User: The target is the calponin-homology (CH) domain-containing protein from Adineta steineri.

Target sequence: MTSRNVRGGGAMGGGGAAKAGGEQGGNAAANPTTIKERLLAWCQQATQGYQHVNVTNFSSSWADGMAFCALVHHYLPTSINYEALNPKDRRKNFEIAFKAAEDHGCAPLLDVNDMIEMGNKPDWKCVFTYIQSLYKHFVMMPQAMAARAAATQAGSH

Starting minibinder: QRRRRRERFRRRFRRVFGFQFELFFDIFIEITGGNYREVIDFLADFFRDFDDEFYEMFERFVRRR

Here is the predicted structure of the unmutated complex.
């Protein structure tokens, strides 16, 4: 009964219905955003459960620096005292997150003064580019090693 | 303002990565499971509206491949 996940999706499973048509999901028009949405999903999963964070985009969701702190803390939990952070202290939040990431190898591509000047609408392409560099550092580099190991094991199967 | 902020971002990016668009490319090739066309189309559109110098360097990168 619950194969869940989808929980049922009436959404998906639906017989035909899931239809394609209605499927906006079948919407070819959305193809170019697949890469963007995959990176967004990673951000959402890595920041799940963090107070003050609800990542839904690459702009306003990052405007107070809390999402950067949460993302870095998720992978480097001793680098940031998350419980001591204040969402209103945006400059400090940016400084903490970018420095913690830099100390662990991620170049600080975003400038704190620029982020503050952009207010609630940071330039999404700059944010997106920084987030993908974090993805490379925290996810792809380890996964590249795992994929090589898996390919070797598959060769022995 | 946005142009100047993007230029500062571009200089930081170049300091770290140079003009090695292969890093961008490799990330998205892994994300798409090897769909080169999807990656090229995404990046071309992304850089076209982002910064003219990045777009020119990306076009050179694509031509060399």
């Amino acid at each position: 009964m619950t194969s869940r996940n989808v929980r049922g999706g009436g959404a998906m499973g639906g017989g035909g219905a899931a239809k394609a048509g209605g499927e906006q999901g079948g919407n070819a028009a959305a193809n170019p955003t697949t890469i963007k949405e995959r990176l967004l999903a990673w951000c959402q999963q890595a920041t799940q459960g963090y107070q003050h964070v609800n990542v839904t985009n690459f702009s306003s969701s990052w405007a107070d620096g809390m999402a950067f702190c949460a993302l870095v803390h998720h992978y480097l939990p001793t680098s940031i005292n998350y419980e001591a952070l204040n969402p209103k202290d945006r400059r400090k939040n940016f400084e903490i997150a970018f420095k913690a990431a830099e100390d662990h190898g991620c170049a600080p591509l975003l400038d704190v003064n620029d982020m503050i000047e952009m207010g609630n609408k940071p330039d999404w392409k700059c944010v997106f580019t920084y987030i993908q560099s974090l993805y490379k550092h925290f996810v792809m580099m380890p996964q590249a090693m795992a994929a090589r190991a898996a390919a070797t094991q598959a060769g022995s199967h | 303002q946005r142009r100047r902020r993007r230029e500062r971002f571009r200089r930081r990016f170049r300091r770290v990565f140079g003009f090695q668009f292969e890093l961008f490319f490799d990330i998205f090739i892994e994300i798409t499971g090897g769909n080169y066309r999807e990656v090229i189309d995404f990046l071309a559109d992304f850089f076209r509206d982002f910064d003219d110098e990045f777009y020119e360097m990306f076009e050179r990168f694509v031509r060399r491949r």

Expert: Every structure and binding outcome here is a computed prediction, not an experimental measurement.

User: Is the I27S mutant predicted to bind less well than the starting design?

Expert: No, far better, and it becomes the working design. In the binder's second helix, I27 lies against target K136 and M140. Serine gives up M140, keeps K136 and hydrogen-bonds to target Q132, so a small polar group seems to suit this spot. Binder R12 also gains a hydrogen bond to the target's L110 backbone.

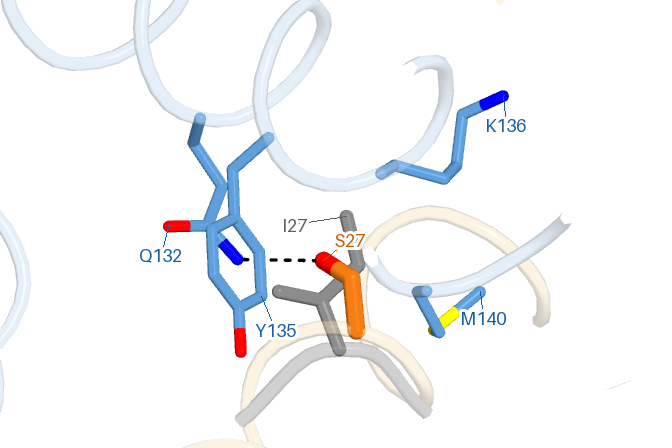
I27S beside target Q132, Y135, K136 and M140, with the old side chain gray, the new one orange and target residues blue. Only one of the repeated predictions is pictured each time, with dashes for its possible hydrogen bonds; some don't hold up in repeat predictions, and the text doesn't count them.

User: Categorise F28L: predicted to enhance affinity, reduce it or leave it alone?

Expert: Strongly affinity-reducing in the prediction. Binder F28 spans target I35, F128 and Q132. Leucine loses I35, and nearby binder S27 and I31 lose contact with target K136 and Y135. The smaller side chain probably underfills this largely hydrophobic patch.

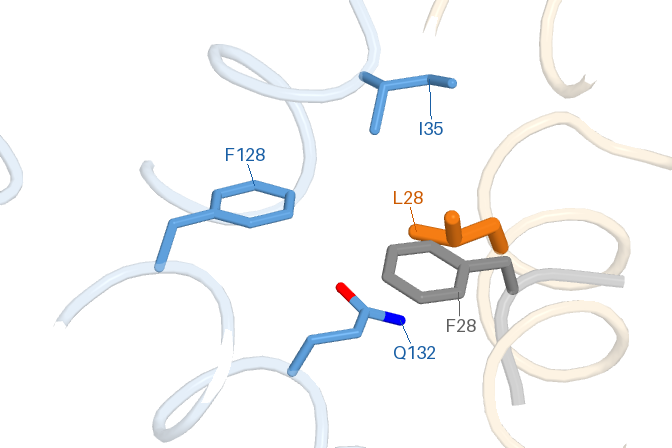
F28L with target I35, F128 and Q132.

User: Is modelled complex formation favoured or disfavoured by F13M, E38L and F46S together?

Expert: Heavily disfavoured. In the working design, F13 touches target T129, E38 touches I35, and F46 rests against W124, K125 and F128. The mutant has no reliable pose, so its contacts are unknown. Losing two aromatic rings may matter, but no single substitution can be blamed.

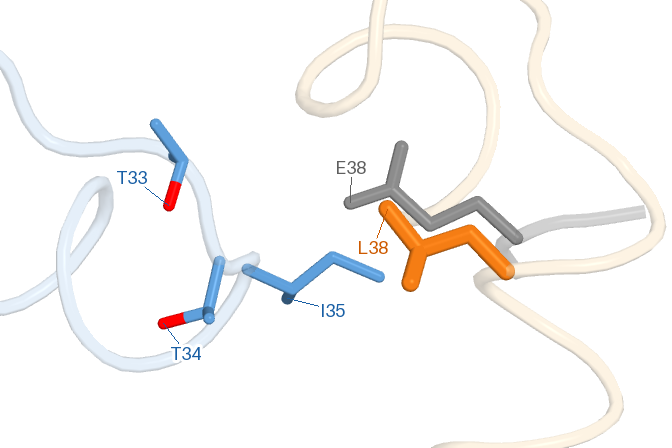
E38L laid onto the earlier design's pose, with target T33, T34 and I35.

User: Would F24Q with F42N be expected to raise or lower binding?

Expert: Lower it sharply, most likely. Binder F24 covers target T129 and Q132, while F42 covers I35 and F128. The mutant cannot be placed with confidence. Trading both rings for polar amides plausibly removes too much hydrophobic surface.

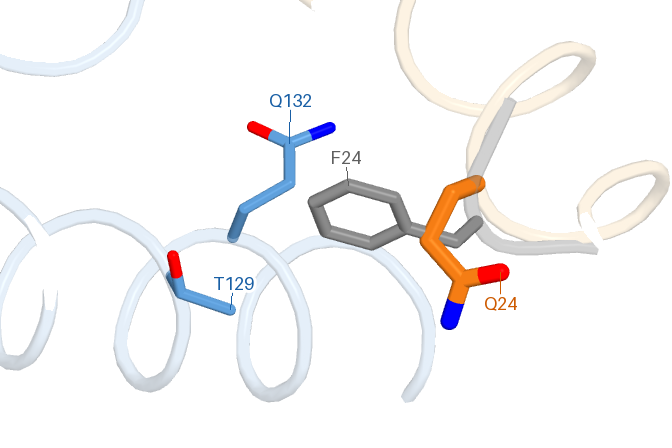
F24Q laid onto the earlier design's pose, with target T129 and Q132.

User: Is the mutant with R8S, V16Q and F50A a poorer binder in the model?

Expert: Yes, it is predicted to be much poorer. Serine at 8 replaces a salt bridge to target D114 with a glancing contact, although binder R12 picks up that bridge. Q16 still meets target L109, now with a polar side chain, and A50 loses the ring's hold on target K125 and C126. Any of these could contribute.

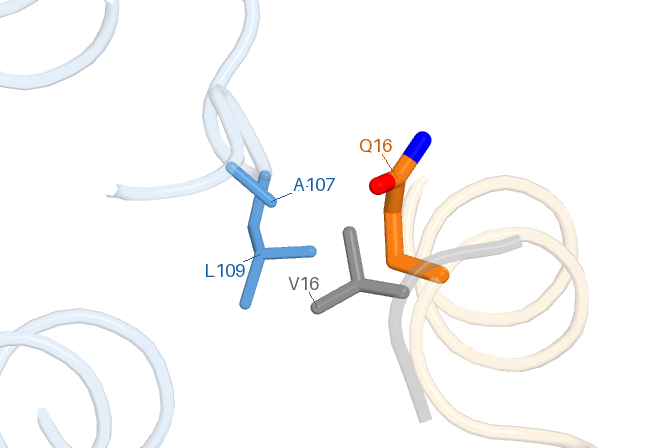
V16Q with target A107 and L109.

User: Is predicted binding worse after F24S and E30L?

Expert: Yes, far worse. The substitutions remove the ring beside target T129 and Q132 and the glutamate beside target M140, and no trustworthy pose emerges. Both mutants that put a polar residue at 24 fare badly, which hints that the ring matters, though each carries another change.

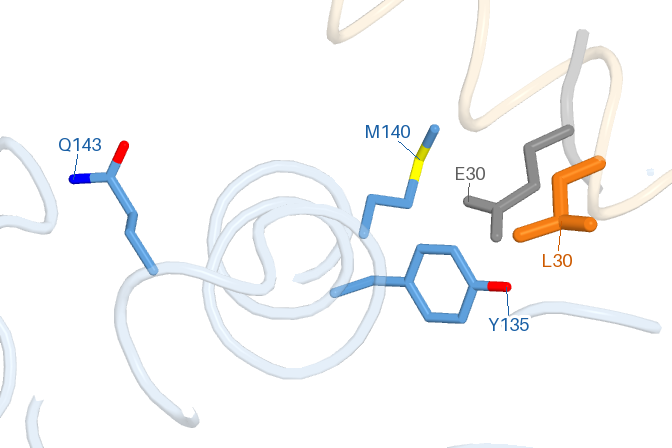
E30L with target Y135, M140 and Q143.

User: Does the E30Q and F46W mutant bind less well than the working design in the prediction?

Expert: Yes, less well. Q30 keeps target M140 and adds hydrogen bonds to Y135 and Q143. W46 hydrogen-bonds to target T129 but loses W124 and F128, and binder F50 loses target K125. A poor fit of the larger ring may outweigh the new bonds, though neither substitution is seen alone.

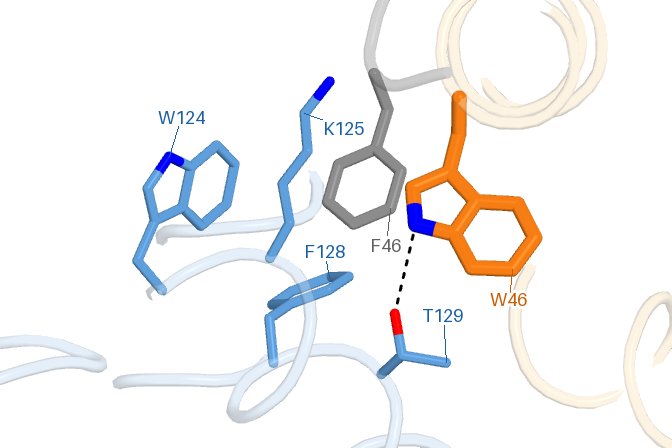
F46W with target W124, K125, F128 and T129.

User: How would you categorise the predicted effect of R5Y on affinity?

Expert: About neutral, so R5 stays. In the first helix, tyrosine keeps target D114 and M118 and trades the E117 salt bridge for contact with D123 and C126. Binder R8 picks up E117, while R12 loses its bridge to target D111. The gains and losses appear to cancel.

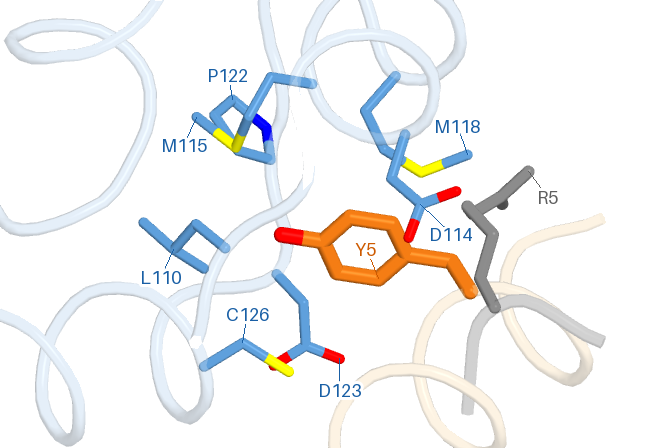
R5Y with target L110, D114, M115, M118, P122, D123 and C126.

User: Does F46L favour or disfavour the modelled complex?

Expert: It strongly disfavours it. Leucine still touches target W124, K125 and F128, but the backbone hydrogen bond to K125 disappears, as does binder F50's contact with that lysine. Hydrophobicity alone seems insufficient in this part of the third helix, where the flat phenyl ring probably fits more closely.

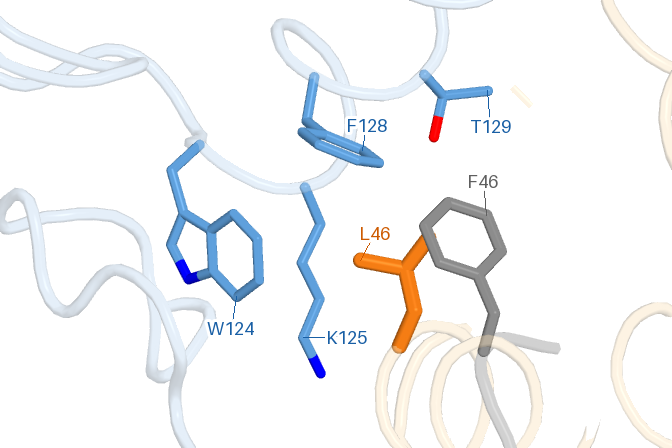
F46L with target W124, K125, F128 and T129.

User: Should F28T be expected to raise binding or lower it?

Expert: Lower it greatly, most likely. Threonine keeps target I35 and hydrogen-bonds to Q132 but loses F128, and binder S27 loses target K136. Neither leucine nor threonine bridges I35 and F128, which suggests that the reach of phenylalanine is what counts.

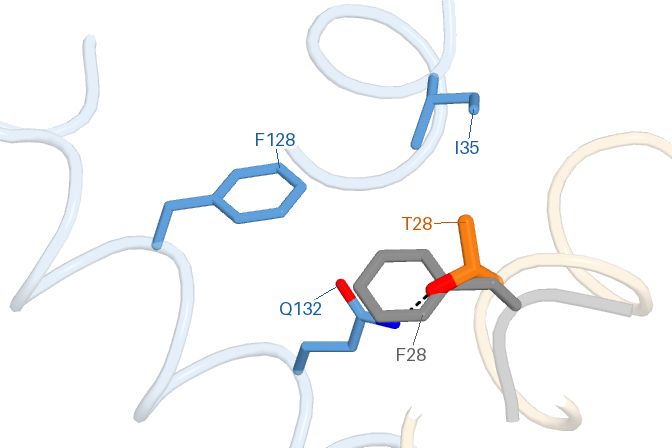
F28T with target I35, F128 and Q132.

User: Is S27A predicted to make a poorer binder?

Expert: Yes, a poorer one. Alanine still touches target K136 and hydrogen-bonds to Q132 through the backbone, but it has no hydroxyl to offer. Serine's advantage therefore seems to involve its side-chain hydrogen bond, beyond being small.

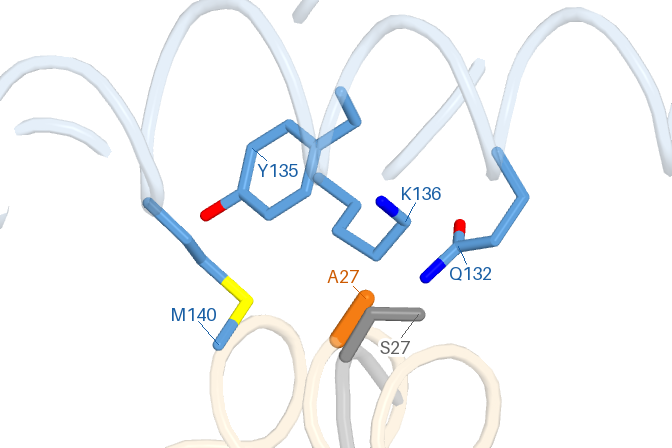
S27A with target Q132, Y135, K136 and M140.

User: Is modelled binding worse after Q1R and F46D?

Expert: Yes, much worse. Q1 makes no lasting contact, and arginine only grazes target E117. D46 keeps target W124 and the backbone bond to K125 but loses close contact with F128 and K125, which binder F47 takes up. A charge in this aromatic site is the likelier cause, given that F46L alone also fares badly.

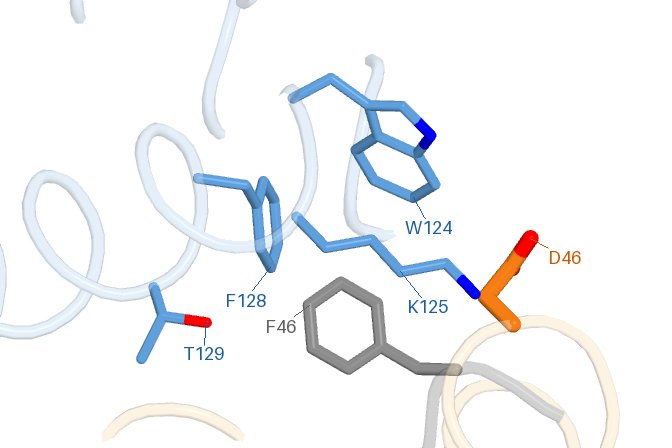
F46D with target W124, K125, F128 and T129.

User: Is the mutant with E30H and D52P predicted to bind less well?

Expert: No, better, and both substitutions join the working design. Where glutamate touches only target M140, histidine also lies against Y135 and hydrogen-bonds to Y135 and Q143. Binder D26 gains contact with M140 too. Position 52, in the fourth helix, has no steady contact either way. The polar ring is the more obvious explanation, but Q30 reaches the same partners, and an indirect effect of proline remains possible.

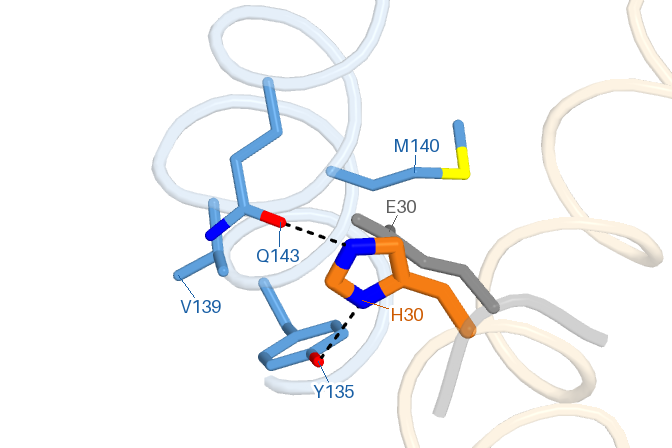
E30H with target Y135, V139, M140 and Q143.

User: Which predicted category fits F42Y with L43Q?

Expert: Strongly affinity-reducing. Y42 touches target I35 and F128 just as phenylalanine does, and neither residue at 43 holds the target. Farther off, binder R12 loses hydrogen bonds to the target's P108 and L110 backbone, and F17 loses target K136. The local contacts do not explain the drop, though a hydroxyl may be unwelcome in this hydrophobic patch.

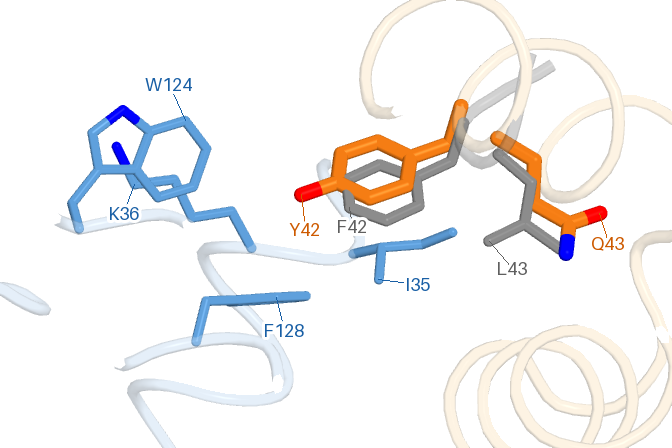
F42Y and L43Q with target I35, K36, W124 and F128.

User: Do R5N and F9I favour or disfavour complex formation in the model?

Expert: They disfavour it. N5 reduces the salt bridge with target E117 to a hydrogen bond and loses D114. I9 keeps target L110 and C126 and gains D114, but loses L109 and T129. Since R5Y shows that the arginine is replaceable, the missing ring at 9 is a reasonable suspect, though unconfirmed.

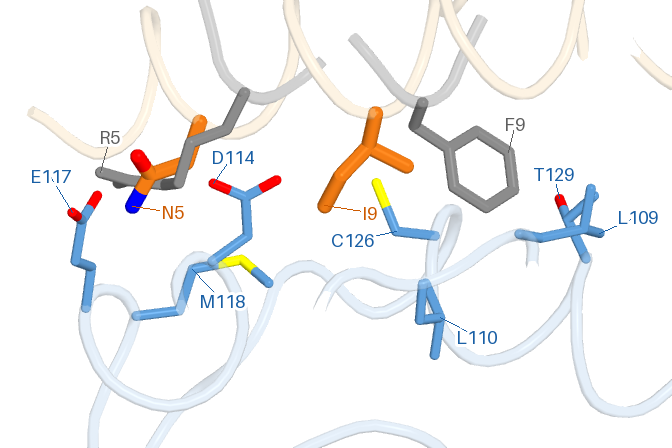
F9I and R5N with target L109, L110, D114, E117, M118, C126 and T129.

User: Would G18E, F24W and L43Q be expected to raise or lower binding?

Expert: Raise it, most likely, and all three are carried forward. W24 keeps target T129 and Q132 and extends to S133, while positions 18 and 43 make no steady contact before or after. The broader ring may help, as may replacing a helical glycine, but their effects cannot be separated. L43Q is tolerated here, which points toward F42Y as the trouble in the earlier pair.

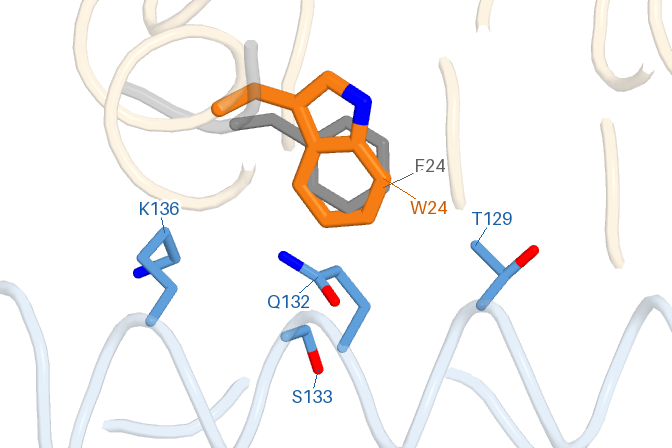
F24W with target T129, Q132, S133 and K136.

User: Which design is best overall, and what does this target want?

Expert: The best carries G18E, F24W, S27 in place of I27, E30H, L43Q and D52P. It has a confidently modelled interface and is predicted to bind far better than the start.

Final sequence: QRRRRRERFRRRFRRVFEFQFELWFDSFIHITGGNYREVIDFQADFFRDFDPEFYEMFERFVRRR

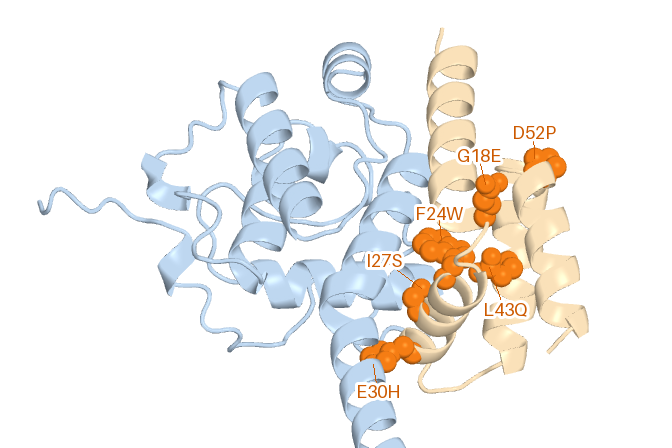
The whole final complex, with the target pale blue, the binder pale orange and side chains that differ from the start as orange spheres.

The predictions favour an aromatic core. Phenylalanine at binder 28 and 46, and probably 42, suits the surface formed by target I35, W124, K125 and F128. Less directly, they support a large ring at 24 over target T129, Q132 and S133, F9 against L109, L110 and C126, and F50 against K125 and C126.

Beside that core, they favour polar side chains with hydrogen-bond partners: serine at 27 for target Q132, and probably histidine at 30 for Y135 and Q143. The first helix's arginines face acidic target D114, E117 and D123, although position 5 also accepts tyrosine.

They argue against shrinking the core rings or making them polar or charged, and against isoleucine or alanine at 27. Enlarging a ring seems to depend on the site: tryptophan appears in an improved mutant at 24 but in a poorer one at 46.